# Tuning an antibody Fv against a SWIM-type domain-containing protein

The starting design is an antibody Fv whose loops sit against the strands and adjoining loops of its target, a SWIM-type domain-containing protein. All structures and outcomes here come from comparing computed predictions, not from measurement.

Target: MDGTLPAVAEELLKEIRKAFRETSHVPDDLLLGLKFVFGPSAVPALDLVDQRSVTRVVSPSGRTAYQVLGSSGKLYTCYSSCHFCTCPAFGFTVLQKSESLLCKHILAVYLSQAMEACQELTVSEEQLTSILLAEEEDEG

Starting design: VH: QVQLQESGPGLVKPSETLSLTCTVSGFSVKDAAWHWVRQAPGKGLEWLGVILNGVIPAYNTPFTSRLTISVDTSKNQFSLKLSSVTAADTAVYYCARIYGGPFDHWGQGTLVTVSS VL: EIVLTQSPDFQSVTPKEKVTITCRASQSVRGWLHWYQQKPDQSPKLLIKHATTLESGIPSRFSGSGSGTDFTLTINSLEAEDAATYYCQQHNKSPFTFGQGTKLEIK

The two are predicted to dock like this:
């Protein structure tokens, strides 16, 4: 969206969105491309999309955050605009080891947006602000 | 295996606060989205609200001024409080979970009657 | 708010007949529509998720179809145990809403 990803990654997500909008299906070649570009996060992220795990939490002003229901049943908060996720893998694999462009949860957010697989939950402005502040304190 | 069980008073006087607790077993209350749904006698199902991640509630529009959903992690419970009740709030109240899609686990339901 | 309107409200049906129940959404819910069965004094039971996917443990005589705004639950060769009220429910956008219900009785 903002070009915060490498150009090849952004183009792949755009092609997935286009293919899905045209046929309601994502071709295997594009799915294989996800594995090549995003590495080990790709298959787990697709599983999260298939499980309908991503909720877009939106305020009346249009502010958004994403909640991803992990395979363990835990909810993680992600922000697509800054490529951030509260999960341990984001901190270790993405930030410390630089082994992946995105954790599986952030990639699942992008894929769910492209494949129109987000449910939507409307909250108040105060509740959305609380999501942002609470994660800073609970990140422990 | 996840189990949900509602508890609380079955009779509440008008203008008072209806208070229910859902006890969760087999799963941590901190880790999912927990919902309340009700069904007035002879009528359909009505979604009341959810609490996300144990801390972030979202409520159906008619209830935003009267409804509070909260979590007690030490008891693995989540709760509903509905203030200023009237006879229109008489219903069977269900707690429920969403995990990977629709409401896949429901409590047994508890009838709450609002009457003098 | 997305309104779900079911049809019919009530139907009396002979065993082994085929029954269709429809659910119409006031705006698109894509494929995020689910079907529940509720027997008297019981909690709702999930039958069909995401419009077409049969929940584990549910007999194959139940099936779902549709997308967008028009959805159908089909029960092939009804059995006596299928006497219940059936609800559709959308999970596309809050507030999450249910249809008004369809009550089936079996002669």
């Amino acid at each position: 969206m903002d070009g915060t990803l490498p150009a090849v990654a952004e183009e792949l997500l755009k092609e997935i969105r286009k293919a899905f909008r045209e046929t309601s299906h994502v071709p295997d070649d594009l799915l294989l491309g996800l594995k090549f570009v995003f590495g080990p996060s790709a298959v787990p992220a697709l599983d999260l999309v298939d499980q309908r795990s991503v909720t877009r939490v939106v305020s009346p002003s249009g502010r958004t955050a994403y909640q991803v229901l992990g395979s363990s049943g835990k909810l993680y908060t992600c922000y697509s605009s800054c490529h951030f996720c509260t999960c341990p893998a984001f901190g270790f694999t993405v930030l410390q080891k630089s082994e992946s462009l995105l954790c599986k949860h952030i990639l699942a957010v992008y894929l769910s947006q492209a494949m129109e697989a987000c449910q939507e939950l409307t909250v108040s402005e105060e509740q959305l602000t609380s999501i942002l502040l609470a994660e800073e304190e609970d990140e422990g | 295996q996840v189990q949900l069980q509602e508890s609380g008073p079955g009779l509440v006087k008008p203008s008072e606060t209806l208070s229910l607790t859902c006890t969760v077993s087999g799963f941590s209350v901190k880790d999912a989205a927990w919902h309340w749904v009700r069904q007035a006698p002879g009528k359909g199902l009505e979604w009341l609200g959810v609490i996300l991640n144990g801390v972030i509630p979202a409520y159906n529009t008619p209830f935003t001024s009267r409804l509070t959903i909260s979590v007690d992690t030490s008891k693995n419970q989540f709760s509903l409080k509905l203030s200023s009740v009237t006879a229109a709030d008489t219903a069977v109240y269900y707690c429920a979970r969403i995990y990977g899609g629709p409401f896949d686990h429901w409590g047994q339901g508890t009838l709450v009657t609002v009457s003098s | 708010e997305i309104v779900l309107t079911q049809s019919p409200d009530f139907q009396s049906v002979t065993p082994k007949e085929k029954v269709t129940i429809t659910c119409r959404a006031s705006q698109s819910v894509r494929g995020w529509l689910h079907w529940y069965q509720q027997k008297p004094d019981q909690s709702p039971k999930l039958l069909i998720k995401h419009a077409t996917t049969l929940e584990s443990g549910i007999p194959s005589r139940f099936s779902g179809s549709g997308s967008g705004t028009d959805f159908t639950l089909t029960i092939n060769s009804l059995e006596a145990e299928d006497a219940a009220t059936y609800y559709c429910q959308q999970h596309n956008k809050s507030p999450f809403t249910f249809g008004q219900g369809t009550k089936l009785e079996i002669k």

HC and LC mark heavy- and light-chain residues, numbered sequentially along each chain; unmarked residues belong to the target. HC L52 and HC N53 rest on L75, while HC V50, HC A58 and LC F96 gather around L121. LC N92 and LC S94 form backbone hydrogen bonds with E120, and LC W32 lies against R52 and A117 through Q119. Each mutant is compared with the parent sequence, the best design so far.

## 1. HC A33->F

Problem: HC A33 only grazes L75. Is predicted binding gained or reduced with HC A33->F?

Solution: Greatly reduced, so the parent sequence stays. The mutant cannot be placed reliably on the target, leaving no contacts to explain the loss.

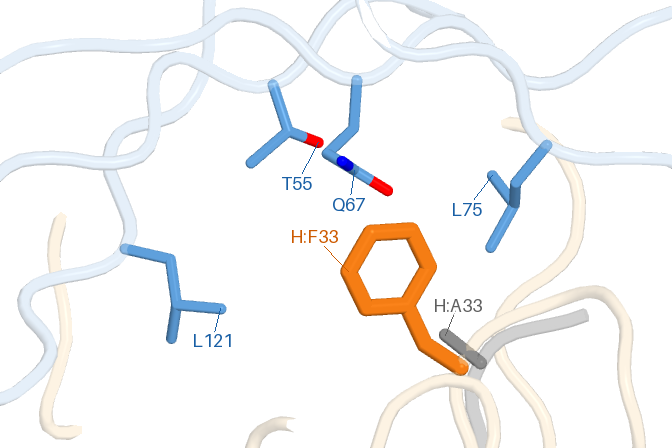
HC A33->F near T55, Q67, L75 and L121, with the old side chain gray, the new one orange and target residues blue. These views use one predicted model apiece and draw its polar contacts as dashes; the description keeps to bonds found in a majority of the models.

## 2. HC D31->I and LC R30->Y

Problem: HC D31 touches K74 and pairs backbones with L75; LC R30 hydrogen-bonds to the backbone of E116 and C118. Where does the mutant with HC D31->I and LC R30->Y land relative to the parent sequence?

Solution: On par in the prediction, and neither mutation is kept. HC I31 meets G73, LC Y30 leans on E116, and LC W32 gains a hydrogen bond to the E116 backbone. These contacts may offset those lost.

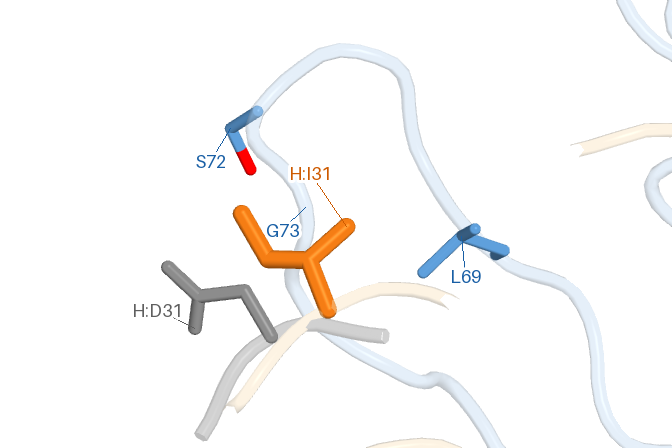
HC D31->I near L69, S72 and G73, with the old binder overlaid on the new pose.

## 3. HC A58->M and HC Y99->W

Problem: HC A58 touches L121; HC Y99 lies against L69 and G73 and hydrogen-bonds to the S71 backbone. Would you expect HC A58->M with HC Y99->W to loosen the binder's hold?

Solution: Yes, the predicted hold loosens sharply, and both are dropped. No dependable pose emerges. The larger side chains may crowd the interface, but neither can be blamed individually.

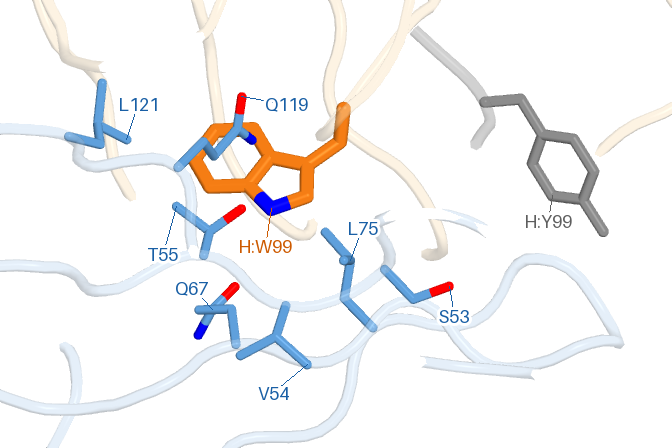
HC Y99->W overlaid on the earlier design's pose, near T55, Q67, L75, Q119 and L121.

## 4. HC A33->Y and HC P57->T

Problem: HC A33 scarcely reaches L75, and the HC P57 backbone hydrogen-bonds to Q127. Do HC A33->Y and HC P57->T leave binding better or worse?

Solution: Better, as modelled, and both carry forward. HC Y33 contacts L69 and L75 and hydrogen-bonds to T55, while HC T57 keeps the Q127 bond. New hydrogen bonds also join HC A32 to G73 and HC N53 to Q67, though HC L52 leaves L121. Since phenylalanine fares poorly at HC 33, the hydroxyl may help seat the ring, but the accompanying mutation prevents a clean comparison.

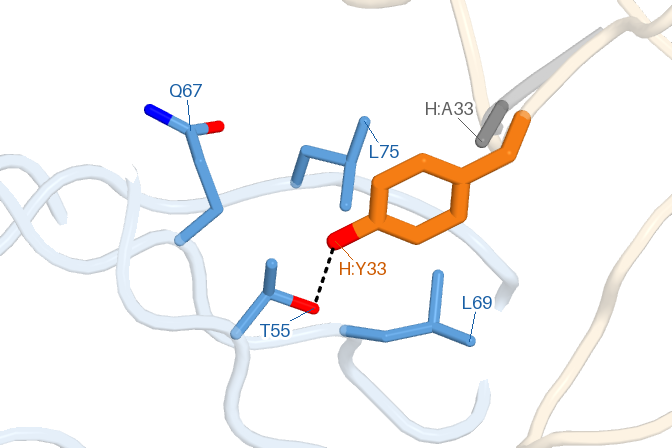
HC A33->Y with T55, Q67, L69 and L75.

## 5. LC R30->G

Problem: LC R30 now only brushes E116 and C118. Is binding gained or reduced with LC R30->G?

Solution: Neither; predicted binding is about unchanged, and arginine stays. Glycine makes no lasting contact, suggesting that this side chain contributes little.

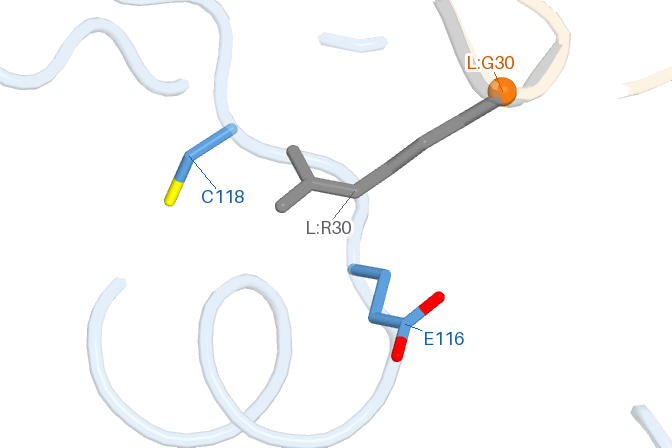
LC R30->G with E116 and C118.

## 6. HC Y99->F and LC H91->T

Problem: HC Y99 touches L69, S72 and G73 and hydrogen-bonds to the backbone of S71 and G73. LC H91 touches and hydrogen-bonds to Q119. Where do HC Y99->F and LC H91->T place the mutant relative to the parent sequence?

Solution: Above it in predicted binding, so both are kept. HC F99 retains the ring contacts without the hydrogen bonds, LC T91 bonds to Q119 through its backbone, and LC F96 leaves L121. The HC 99 hydroxyl seems dispensable, but the contacts neither explain the gain nor assign it to one mutation.

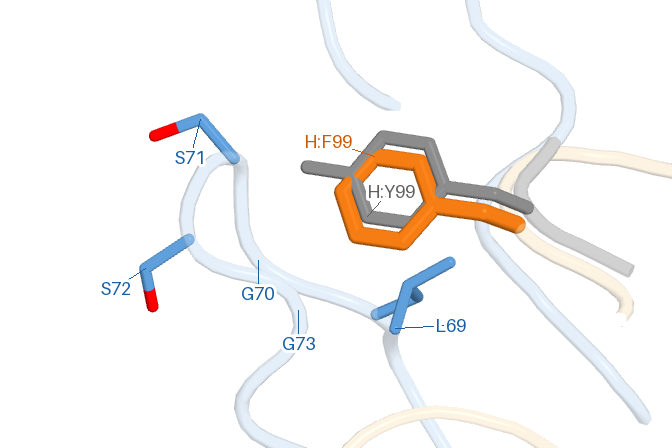
HC Y99->F beside the target stretch from L69 to G73.

## 7. HC G101->Y and LC R30->V

Problem: HC G101 grazes Q119; LC R30 touches E116 and hydrogen-bonds to the backbone of E116 and C118. Would you expect HC G101->Y with LC R30->V to loosen the hold?

Solution: No, the modelled hold is much the same, and neither is kept. HC Y101 reaches Q51, LC V30 brushes E116 and LC F96 regains L121. However, HC F99 loses L69, S72 and G73, so gains and losses may cancel.

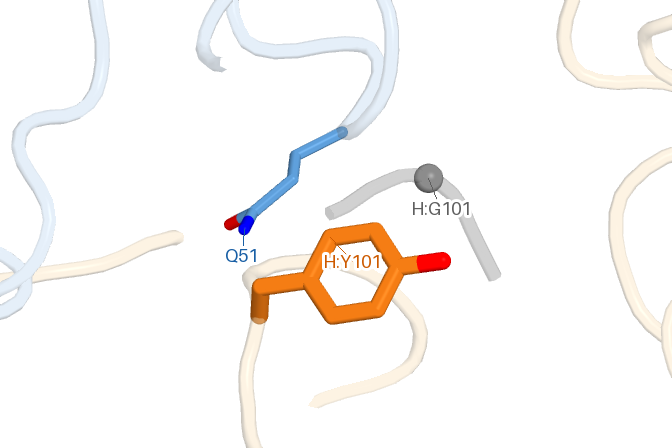
HC G101->Y near Q51, with the old binder overlaid on the new pose.

## 8. HC D31->L and HC A32->Q

Problem: HC D31 rests on G73 and K74, and HC A32 pairs backbones with G73. Is binding better or worse after HC D31->L and HC A32->Q?

Solution: Neither; computed binding looks about equal, and the parent sequence stands. Both positions keep their contacts, and HC Q32 adds packing against L69 and G73. This may be offset by HC F99 leaving S72 and G73 and HC N53 losing its Q67 bond.

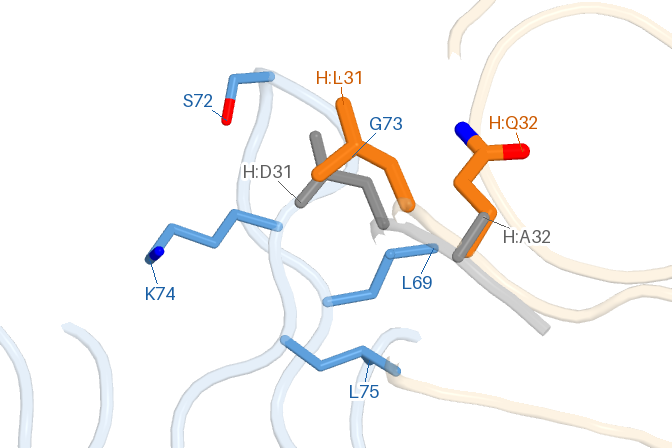
HC D31->L and HC A32->Q with L69 and S72 through L75.

## 9. HC L52->V and HC I56->H

Problem: HC L52 lies against Q67 and L75, and HC I56 against I131. Is binding gained or reduced with HC L52->V and HC I56->H?

Solution: Neither, by prediction, so both are set aside. The shorter HC V52 only skims Q67, L75 and L121, while HC H56 meets S130 and I131. HC N53 loses its Q67 bond and HC F99 leaves S72. The added S130 contact may partly compensate.

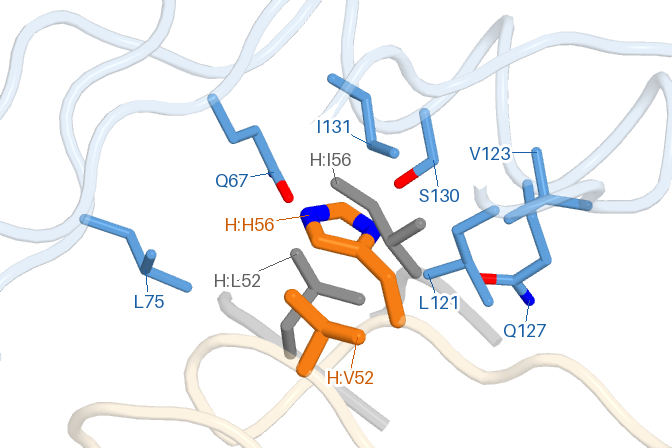
HC L52->V and HC I56->H with Q67, L75, L121, S130 and I131.

## 10. HC I98->E

Problem: HC I98 has no consistent contact with the target. Where does the HC I98->E mutant land relative to the parent sequence?

Solution: Above it in predicted binding, and the mutation carries forward. HC E98 hydrogen-bonds to Q119 and HC Y33 settles against T55, although LC R30 loses its E116 backbone bond. The carboxylate likely helps by accepting a hydrogen bond from the glutamine amide, which an isoleucine side chain cannot do.

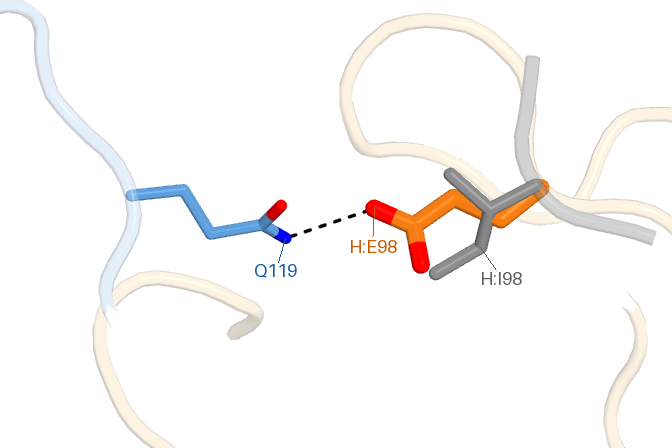
HC I98->E with Q119.

## 11. HC G101->Y and LC F96->N

Problem: HC G101 skims Q119, and LC F96 now presses against it. Would you expect HC G101->Y with LC F96->N to loosen the hold?

Solution: Yes, it is predicted to loosen, and both are dropped. HC Y101 hydrogen-bonds to Q51, HC Y33 reaches L69 and HC F99 reaches S71, but LC N96 makes no stable contact and LC T91 loses its Q119 bond. Because mutant 7 tolerates HC Y101, losing the LC ring is the likelier cause, though it is not tested alone.

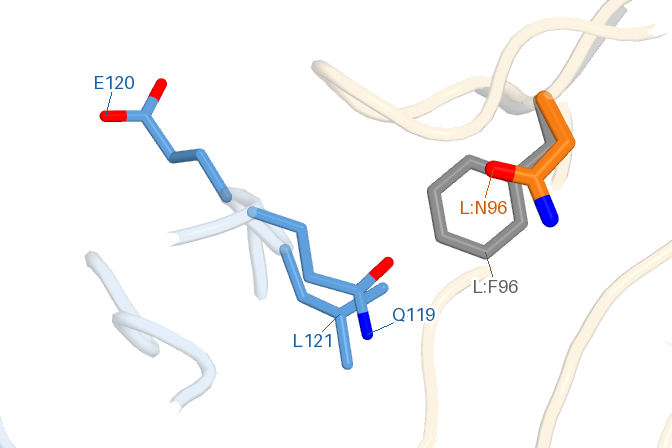
LC F96->N with Q119, E120 and L121.

## 12. HC N53->T

Problem: HC N53 hydrogen-bonds to Q67 and touches L75. Does HC N53->T leave binding better or worse?

Solution: Neither; predicted binding is about equal, and asparagine stays. Threonine keeps the L75 contact without the Q67 bond, suggesting that this bond adds little.

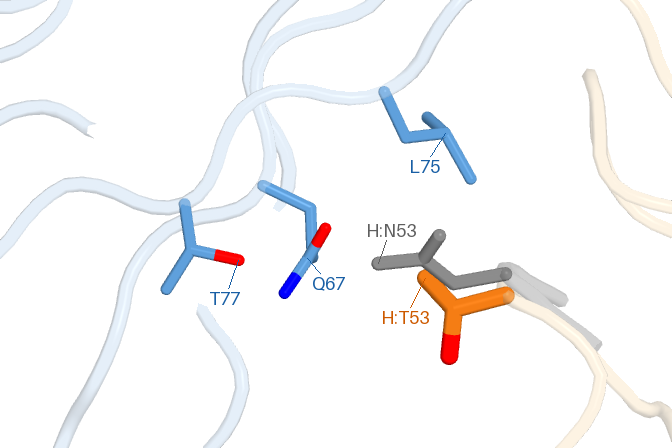
HC N53->T with Q67, L75 and T77.

## 13. HC N53->D and HC A58->S

Problem: HC N53 engages Q67 and L75, while HC A58 rests on L121. Is binding gained or reduced with HC N53->D and HC A58->S?

Solution: Modelled binding is essentially unchanged, and neither is kept. HC D53 only brushes Q67, L75 and T77. HC S58 keeps L121 and adds a hydrogen bond to the T122 backbone, perhaps balancing a small loss.

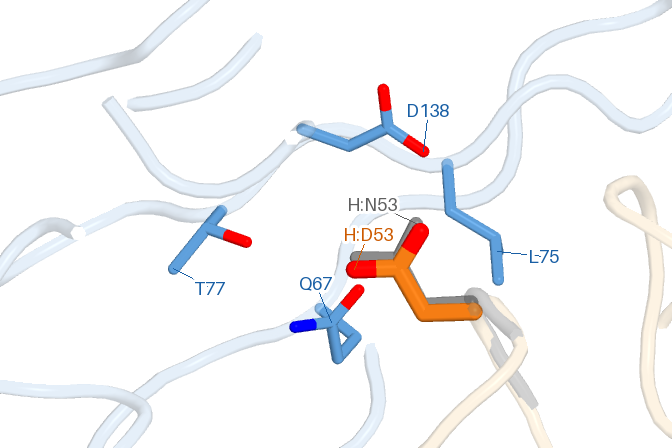
HC N53->D with Q67, L75, T77 and D138.

## 14. HC T57->H and LC H50->D

Problem: The HC T57 backbone hydrogen-bonds to Q127, and LC H50 touches R52. Where does the mutant with HC T57->H and LC H50->D land relative to the parent sequence?

Solution: On par, as computed, so the parent sequence remains. Both old contacts persist, HC H57 adds packing and another hydrogen bond with Q127, and LC D50 forms a salt bridge with R52. The cost of stripping water from these polar groups may cancel the benefit.

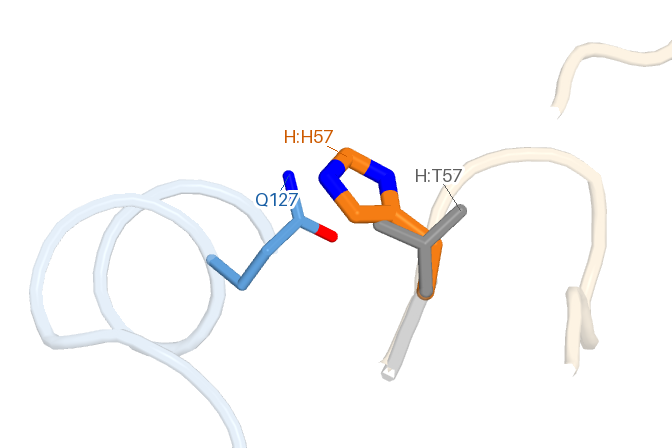
HC T57->H with Q127.

## What this target wants

The best design is mutant 10, predicted to bind far better than the start. It carries HC A33->Y, HC P57->T, HC I98->E, HC Y99->F and LC H91->T.

Final design: VH: QVQLQESGPGLVKPSETLSLTCTVSGFSVKDAYWHWVRQAPGKGLEWLGVILNGVITAYNTPFTSRLTISVDTSKNQFSLKLSSVTAADTAVYYCAREFGGPFDHWGQGTLVTVSS VL: EIVLTQSPDFQSVTPKEKVTITCRASQSVRGWLHWYQQKPDQSPKLLIKHATTLESGIPSRFSGSGSGTDFTLTINSLEAEDAATYYCQQTNKSPFTFGQGTKLEIK

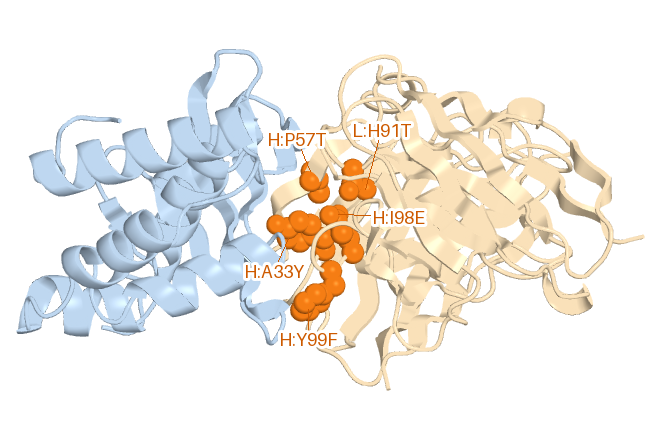
The final complex, with the target pale blue, the binder pale orange and side chains that differ from the start as orange spheres.

The predictions favor tyrosine at HC 33, spanning polar T55 and hydrophobic L75, and phenylalanine at HC 99 against L69, S72 and G73, although each arrives with a second mutation. Around Q119 they favor glutamate at HC 98, the only gain traced to one mutation, and probably a ring at LC 96. LC W32, the backbone bonds to E120 and the compact side chains around L121 also form the interface, though most go untested.

The substitutions tried at LC 30, LC 50 and HC 31, 32, 52, 53 and 56 make little predicted difference, even when they add contacts. The predictions argue against phenylalanine at HC 33, pairing HC M58 with HC W99, and pairing HC Y101 with LC N96.